# Minibinder designs against an anti-sigma factor antagonist from Actinomycetes

Target sequence: MRHRVPPPTPHLRTHWTRAYTVLEFHGEIDIAAAVQMIPHLDAATAEPRPRIIIDLTPTEFFDGSGLHLLCRTRRQAEERDGHLLLVCPHPLTLRILHTVHLADVFHPARTLQEVLGRPTPAHGPDPGPDSPPPTEGTTDAIS

Starting binder: SEDEEEIIRFFFDRQERRFLEYRGRERDGDRLEDIYAEYLLDFLRVAIRAGLNDEAIEFLRRLLERVPNPEIRREIEELLREAERRRR

Co-folded model of the target and the binder:
Amino acid sequence: MRHRVPPPTPHLRTHWTRAYTVLEFHGEIDIAAAVQMIPHLDAATAEPRPRIIIDLTPTEFFDGSGLHLLCRTRRQAEERDGHLLLVCPHPLTLRILHTVHLADVFHPARTLQEVLGRPTPAHGPDPGPDSPPPTEGTTDAIS
Amino acid sequence: SEDEEEIIRFFFDRQERRFLEYRGRERDGDRLEDIYAEYLLDFLRVAIRAGLNDEAIEFLRRLLERVPNPEIRREIEELLREAERRRR
């Protein structure tokens, strides 16, 4: 059994586009949210060469727990020769990333369209037009 | 700069406040202290590498007052020594 299906959380919606798994962070991303979200993020990075986009557009609150999720997910993706892209339009969060020199790590884009228009990061050839992995009657989209 | 220090302190303080609210509602307080420390230490390491050593030292000391786990306390003390070495 390669994957367990974690219980749904309202803070995370998952969809797929252009061979990326897009993880939308919704609402208030604090320690309580992070505890619930980690199993989902771990599952998303469990495949070989994971291609992850974290999209903070629908995030309404973000603290160091959220930053832990970004760093954790990026580390896990890179350990499997994948990569993580970040969408973040929020001025305070962008200011924090710049202040701690993480903007040069995450290269945040303002929109999903912007990040998808960039050249593919190192080690990543363009993925095929394939669809996301099947969801076997498991957790519905988080709403 | 002064603005950067204030923004980082604000960010750390808001994380601590949210943790204390969550901990007050949960019965497994010692486990939550370890989780909070894990999350905060990741950010503190990043802050130290970015040169925000005074801020990191302040929050590392506050964390030492809270965390009973001896392995985590050892990590905090090591990071305190690193931050103090880099403060120049």

All structures and binding outcomes here are computed predictions, not measurements.

## 1. Binder positions 8, 15 and 46

The mutations are I to W at position 8 and Q to S at position 15 (helix 1), with V to F at position 46 (helix 2). The original residues touch target T99, D63/G64 and V100/L102, respectively. Per the model, binding falls. W8 only grazes the target, S15 hydrogen-bonds to the G64 backbone, and F46 adds C71; their effects cannot be separated. The starting binder remains the working design, replaced only when predicted binding improves.

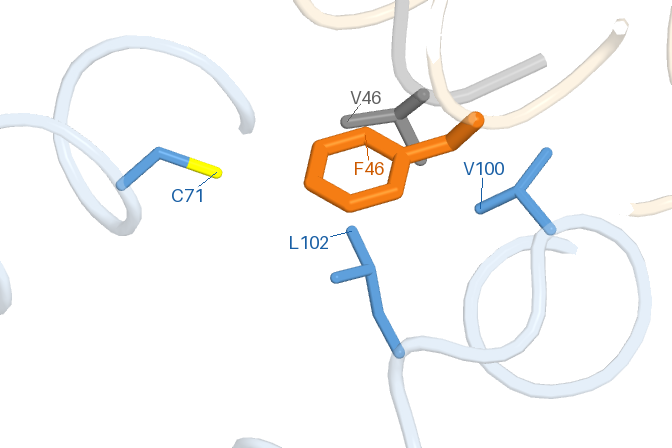
V to F at position 46 near C71, V100 and L102, with the old side chain gray, the new orange and target residues blue. Only one of the repeated predictions is pictured each time, with dashes for its possible hydrogen bonds; the text goes by what most predictions agree on, which may be fewer bonds.

## 2. Binder position 52

L to R at position 52 alters a loop residue that grazes target T99 and V100. Carrying it, the binder is predicted to bind like the working design. R52 rests against T99, and this peripheral site probably leaves its charge in solvent.

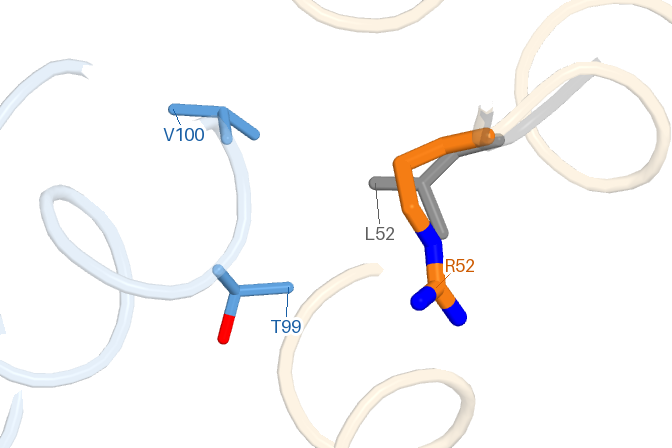
L to R at position 52 near target T99 and V100.

## 3. Binder position 32

L to H at position 32 changes a helix 2 residue without persistent target contact. The result is likely a poorer binder. H32 also makes no lasting contact, so the interface offers no clear explanation.

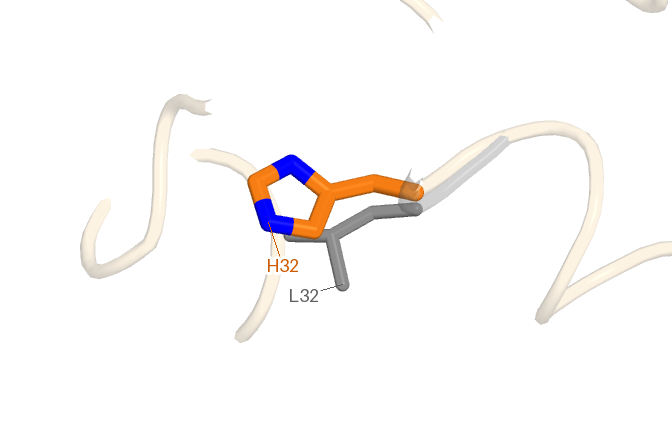
L to H at position 32, with no target residue close enough to draw.

## 4. Binder position 10

F to I at position 10 replaces a helix 1 ring that brushes target L92. With this mutation, binding should weaken sharply. I10 loses that contact, and binder F11 shifts from target F62 to L67, suggesting that F10 helps position its neighbor.

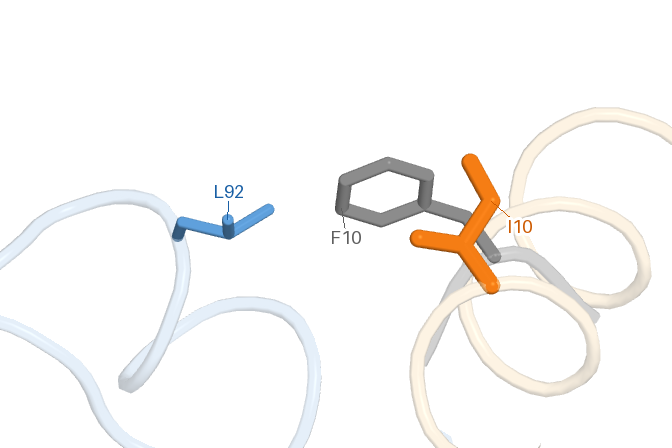
F to I at position 10 near target L92.

## 5. Binder positions 7, 11 and 43

This design combines I to S at position 7, F to M at position 11 and F to Y at position 43. The original residues cover target L92/R95/I96, F62/D63/G64/I96 and L67/I96/V100, respectively. Together, the mutations push predicted binding far down. S7 makes only glancing contact, M11 keeps D63 and I96, and Y43 keeps only L67. Cumulative loss of nonpolar packing is a plausible cause.

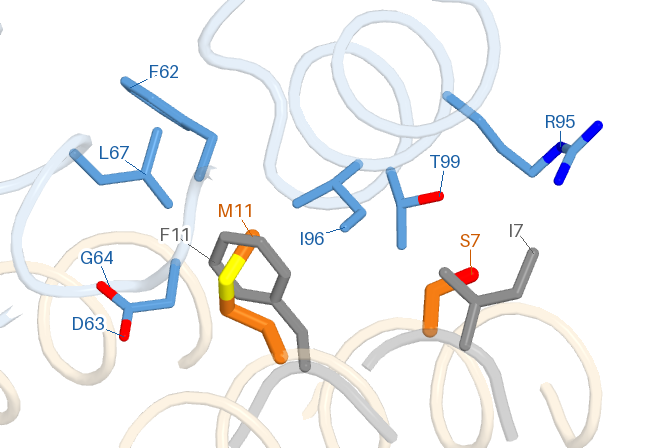
F to M at position 11 and I to S at position 7 near target F62, D63, R95 and I96.

## 6. Binder positions 11, 38 and 52

F to L at position 11 accompanies E to S at position 38 and L to M at position 52. F11 spans target F62–G64 and I96, E38 lies against H68, and L52 skims T99 and V100. Modelled binding drops steeply. L11 retains only I96, while S38 and M52 hardly reach the target. The thinner interface may be responsible, but no mutation is isolated.

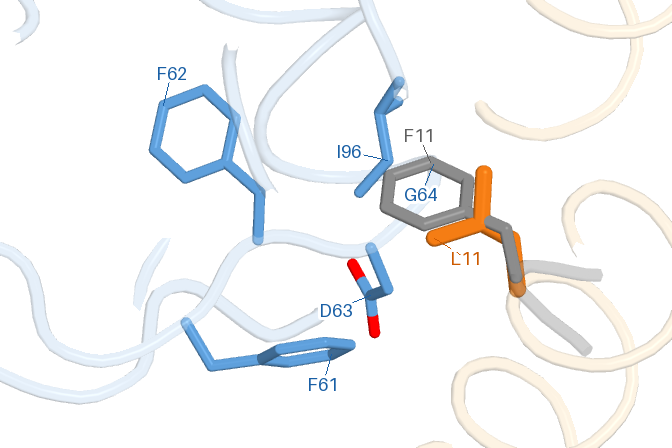
F to L at position 11 near target F62, D63, G64 and I96.

## 7. Binder position 18

R to Q at position 18 replaces a helix 1 residue that forms salt bridges with target E28 and D30 and lies against F61. This binder is expected to bind much worse than the working design. Q18 merely brushes D30 and D63. The acidic loop residues probably need arginine's charge and reach.

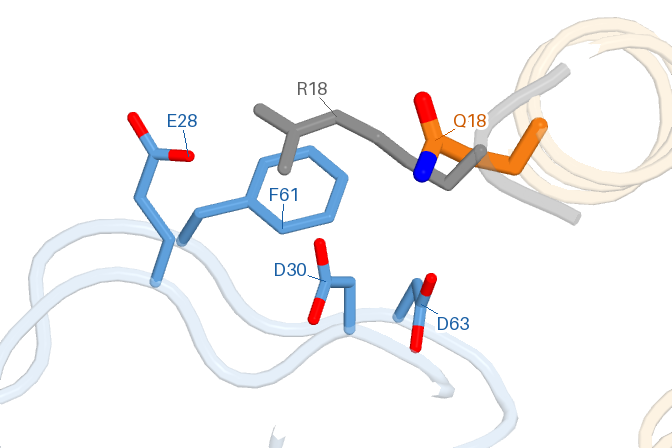
R to Q at position 18 near target E28, D30 and F61.

## 8. Binder positions 7, 42 and 46

The mutations are I to L at position 7, D to E at position 42 and V to F at position 46. I7 touches target L92, R95 and I96, D42 hydrogen-bonds to H68, and V46 meets V100 and L102. The combination likely gives a better binder and becomes the working design.

L7 gives up L92, the longer E42 adds a salt bridge to R75, and F46 extends to C71. Binder R14 and Q15 gain hydrogen bonds to the target backbone at F62 and G64. Greater reach from helix 2 may help, although F46 also appears in the weaker design 1 and cannot be credited alone.

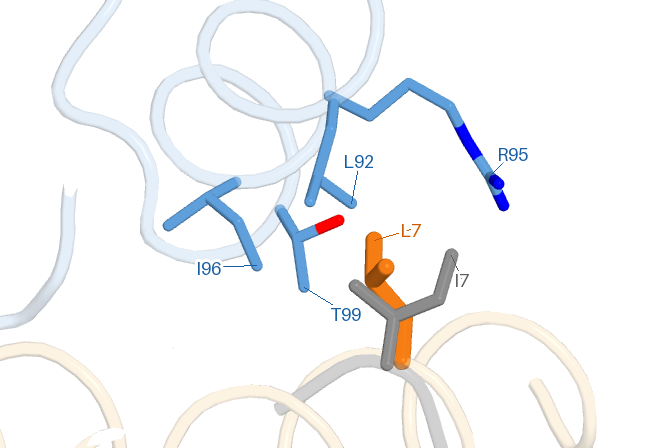
I to L at position 7 near target L92, R95 and I96.

## 9. Binder position 36

Y to L at position 36 alters a helix 2 residue in marginal contact with target I31. When it is applied, binding should weaken greatly. L36 still grazes I31, but binder R14 and Q15 lose their bonds to the target backbone. The tyrosine may support the binder's helix arrangement.

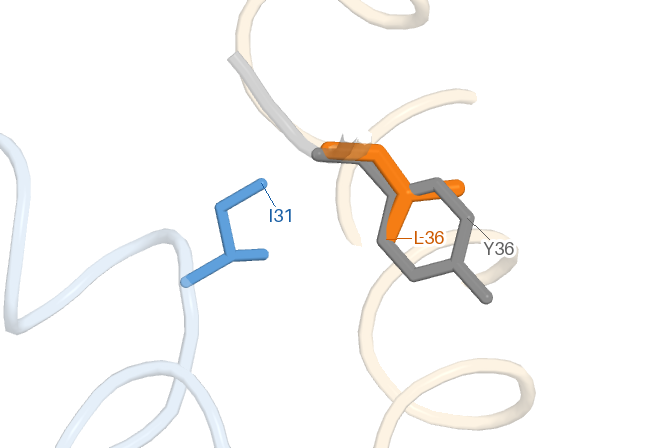
Y to L at position 36 near target I31.

## 10. Binder position 15

Q to H at position 15 replaces a residue that contacts target D63 and G64 and hydrogen-bonds to the G64 backbone. It pushes predicted binding sharply down. H15 keeps these interactions and adds S65, but binder R14 loses its bond to target F62. The rigid ring may disturb the local fit.

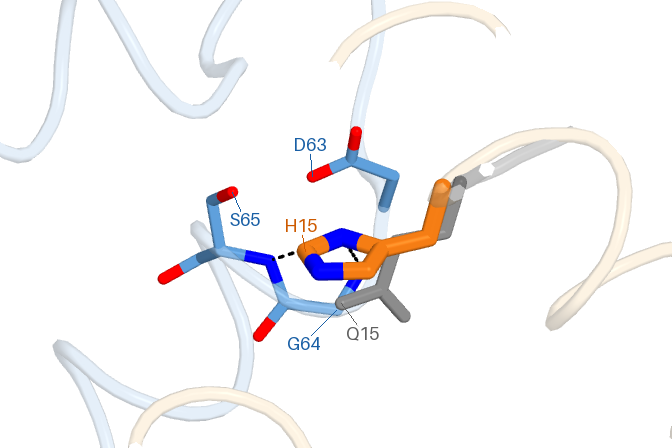
Q to H at position 15 near target D63, G64 and S65.

## 11. Binder positions 18, 42 and 50

This design carries R to Q at position 18, E to N at position 42 and A to L at position 50. R18 pairs with target E28/D30, E42 engages H68/R75, and A50 sits against V100/H101. Per the model, binding falls far below the working design. No reliable bound arrangement emerges. Q18 alone is already costly in design 7, so the other mutations' roles remain unclear.

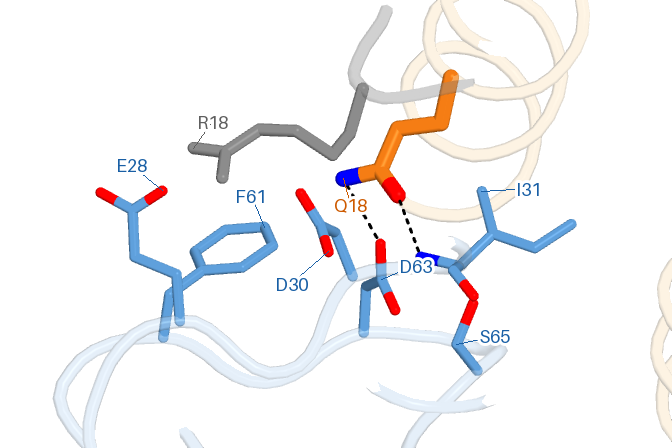
R to Q at position 18 near target E28, D30 and F61.

## 12. Binder position 15

Q to V at position 15 changes the residue bonded to the target's G64 backbone. The binder is predicted to bind much worse. V15 still touches D63 and G64 but cannot form that bond, and binder R14 and F43 also lose contacts. Together with design 10, this suggests that the site favors a flexible polar side chain.

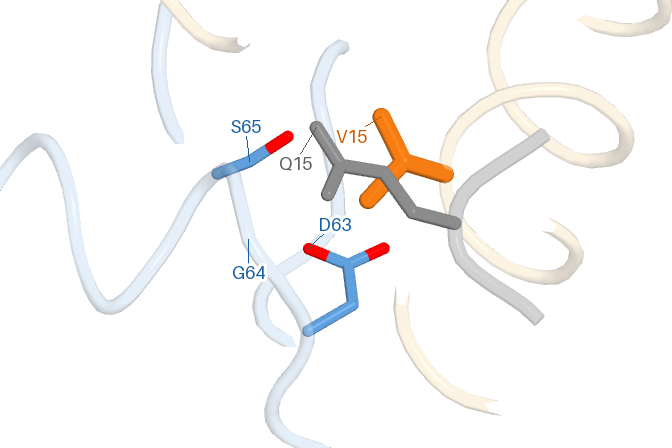
Q to V at position 15 near target D63, G64 and S65.

## 13. Binder positions 22, 42 and 47

Y to L at position 22 joins E to N at position 42 and A to D at position 47. Y22 covers target I31/A32, E42 engages H68/R75, and A47 grazes V100. This is likely a far poorer binder. Its placement on the target is too uncertain to assign contacts. Removing E42's charge or placing a carboxylate near nonpolar V100 could contribute.

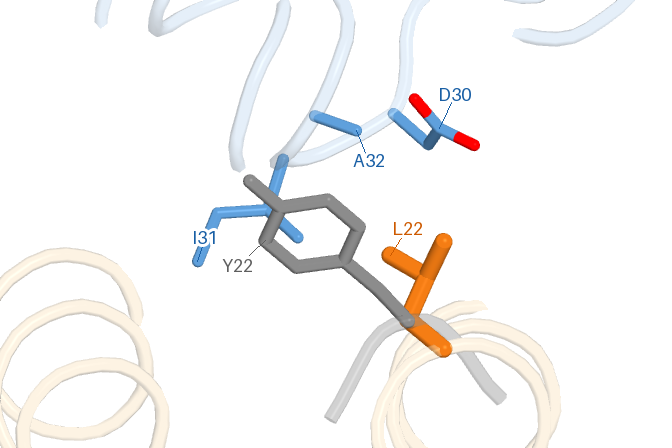
Y to L at position 22 near target D30, I31 and A32.

## 14. Binder position 11

F to V at position 11 shrinks a residue now touching target F62, D63 and I96. Binding should persist essentially unchanged. V11 keeps D63 and I96, while binder F43 gains target G64, perhaps compensating. The ring appears dispensable here, which cautions against blaming position 11 alone for designs 5 and 6. The working design keeps F11.

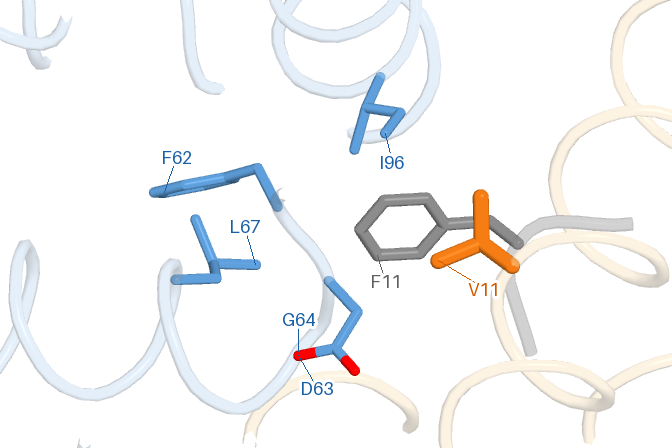
F to V at position 11 near target F62, D63 and I96.

## 15. Binder position 43

F to I at position 43 replaces a helix 2 ring lying against target L67, I96 and V100. Predicted binding barely moves. I43 retains only L67, so a smaller nonpolar residue seems sufficient. The working design keeps F43.

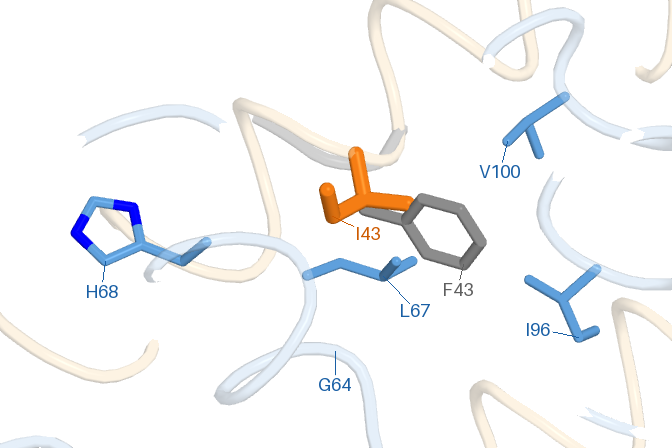
F to I at position 43 near target L67, I96 and V100.

## 16. Binder position 22

Y to N at position 22 changes the helix 1 residue covering target I31 and A32. Modelled binding rises, and the mutation is retained. N22 keeps I31 and hydrogen-bonds to D30, while binder L32 now also reaches I31. The small amide probably suits this boundary between acidic and nonpolar surface.

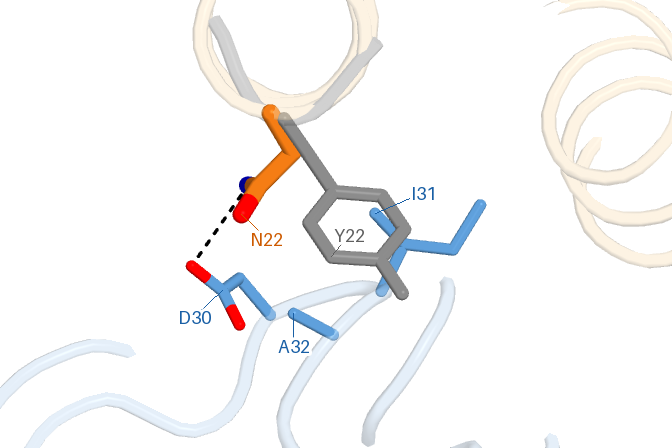
Y to N at position 22 near target D30, I31 and A32.

## Final design and target preferences

Design 16 is the best overall, carrying L7, N22, E42 and F46, with a confidently modelled interface and better predicted binding than the start.

Final binder: SEDEEELIRFFFDRQERRFLENRGRERDGDRLEDIYAEYLLEFLRFAIRAGLNDEAIEFLRRLLERVPNPEIRREIEELLREAERRRR

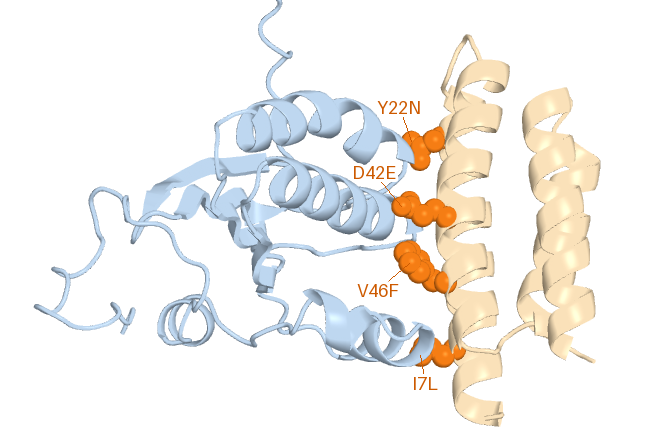
The final complex, with the target pale blue, the binder pale orange and side chains differing from the start as orange spheres.

The predictions favor polar binder residues along the target's loops: arginine at 18 for E28 and D30, asparagine at 22 for D30, and Q15 and R14 for the backbone at G64 and F62. They favor nonpolar residues at binder positions 7, 11, 43 and 46 against target L67, C71, I96, V100 and L102, although 11 and 43 each tolerate a smaller side chain. Binder L32, I35 and Y39 cover target I31. Binder E42 bonds to target H68, but its R75 salt bridge is absent from the final model.

Changes to avoid, by these predictions, are neutralizing binder R18, placing histidine or valine at 15, and trimming several contacts at once. Binder F10, L32 and Y36 also appear worth keeping, since replacing each lowers predicted binding even where it has little direct contact.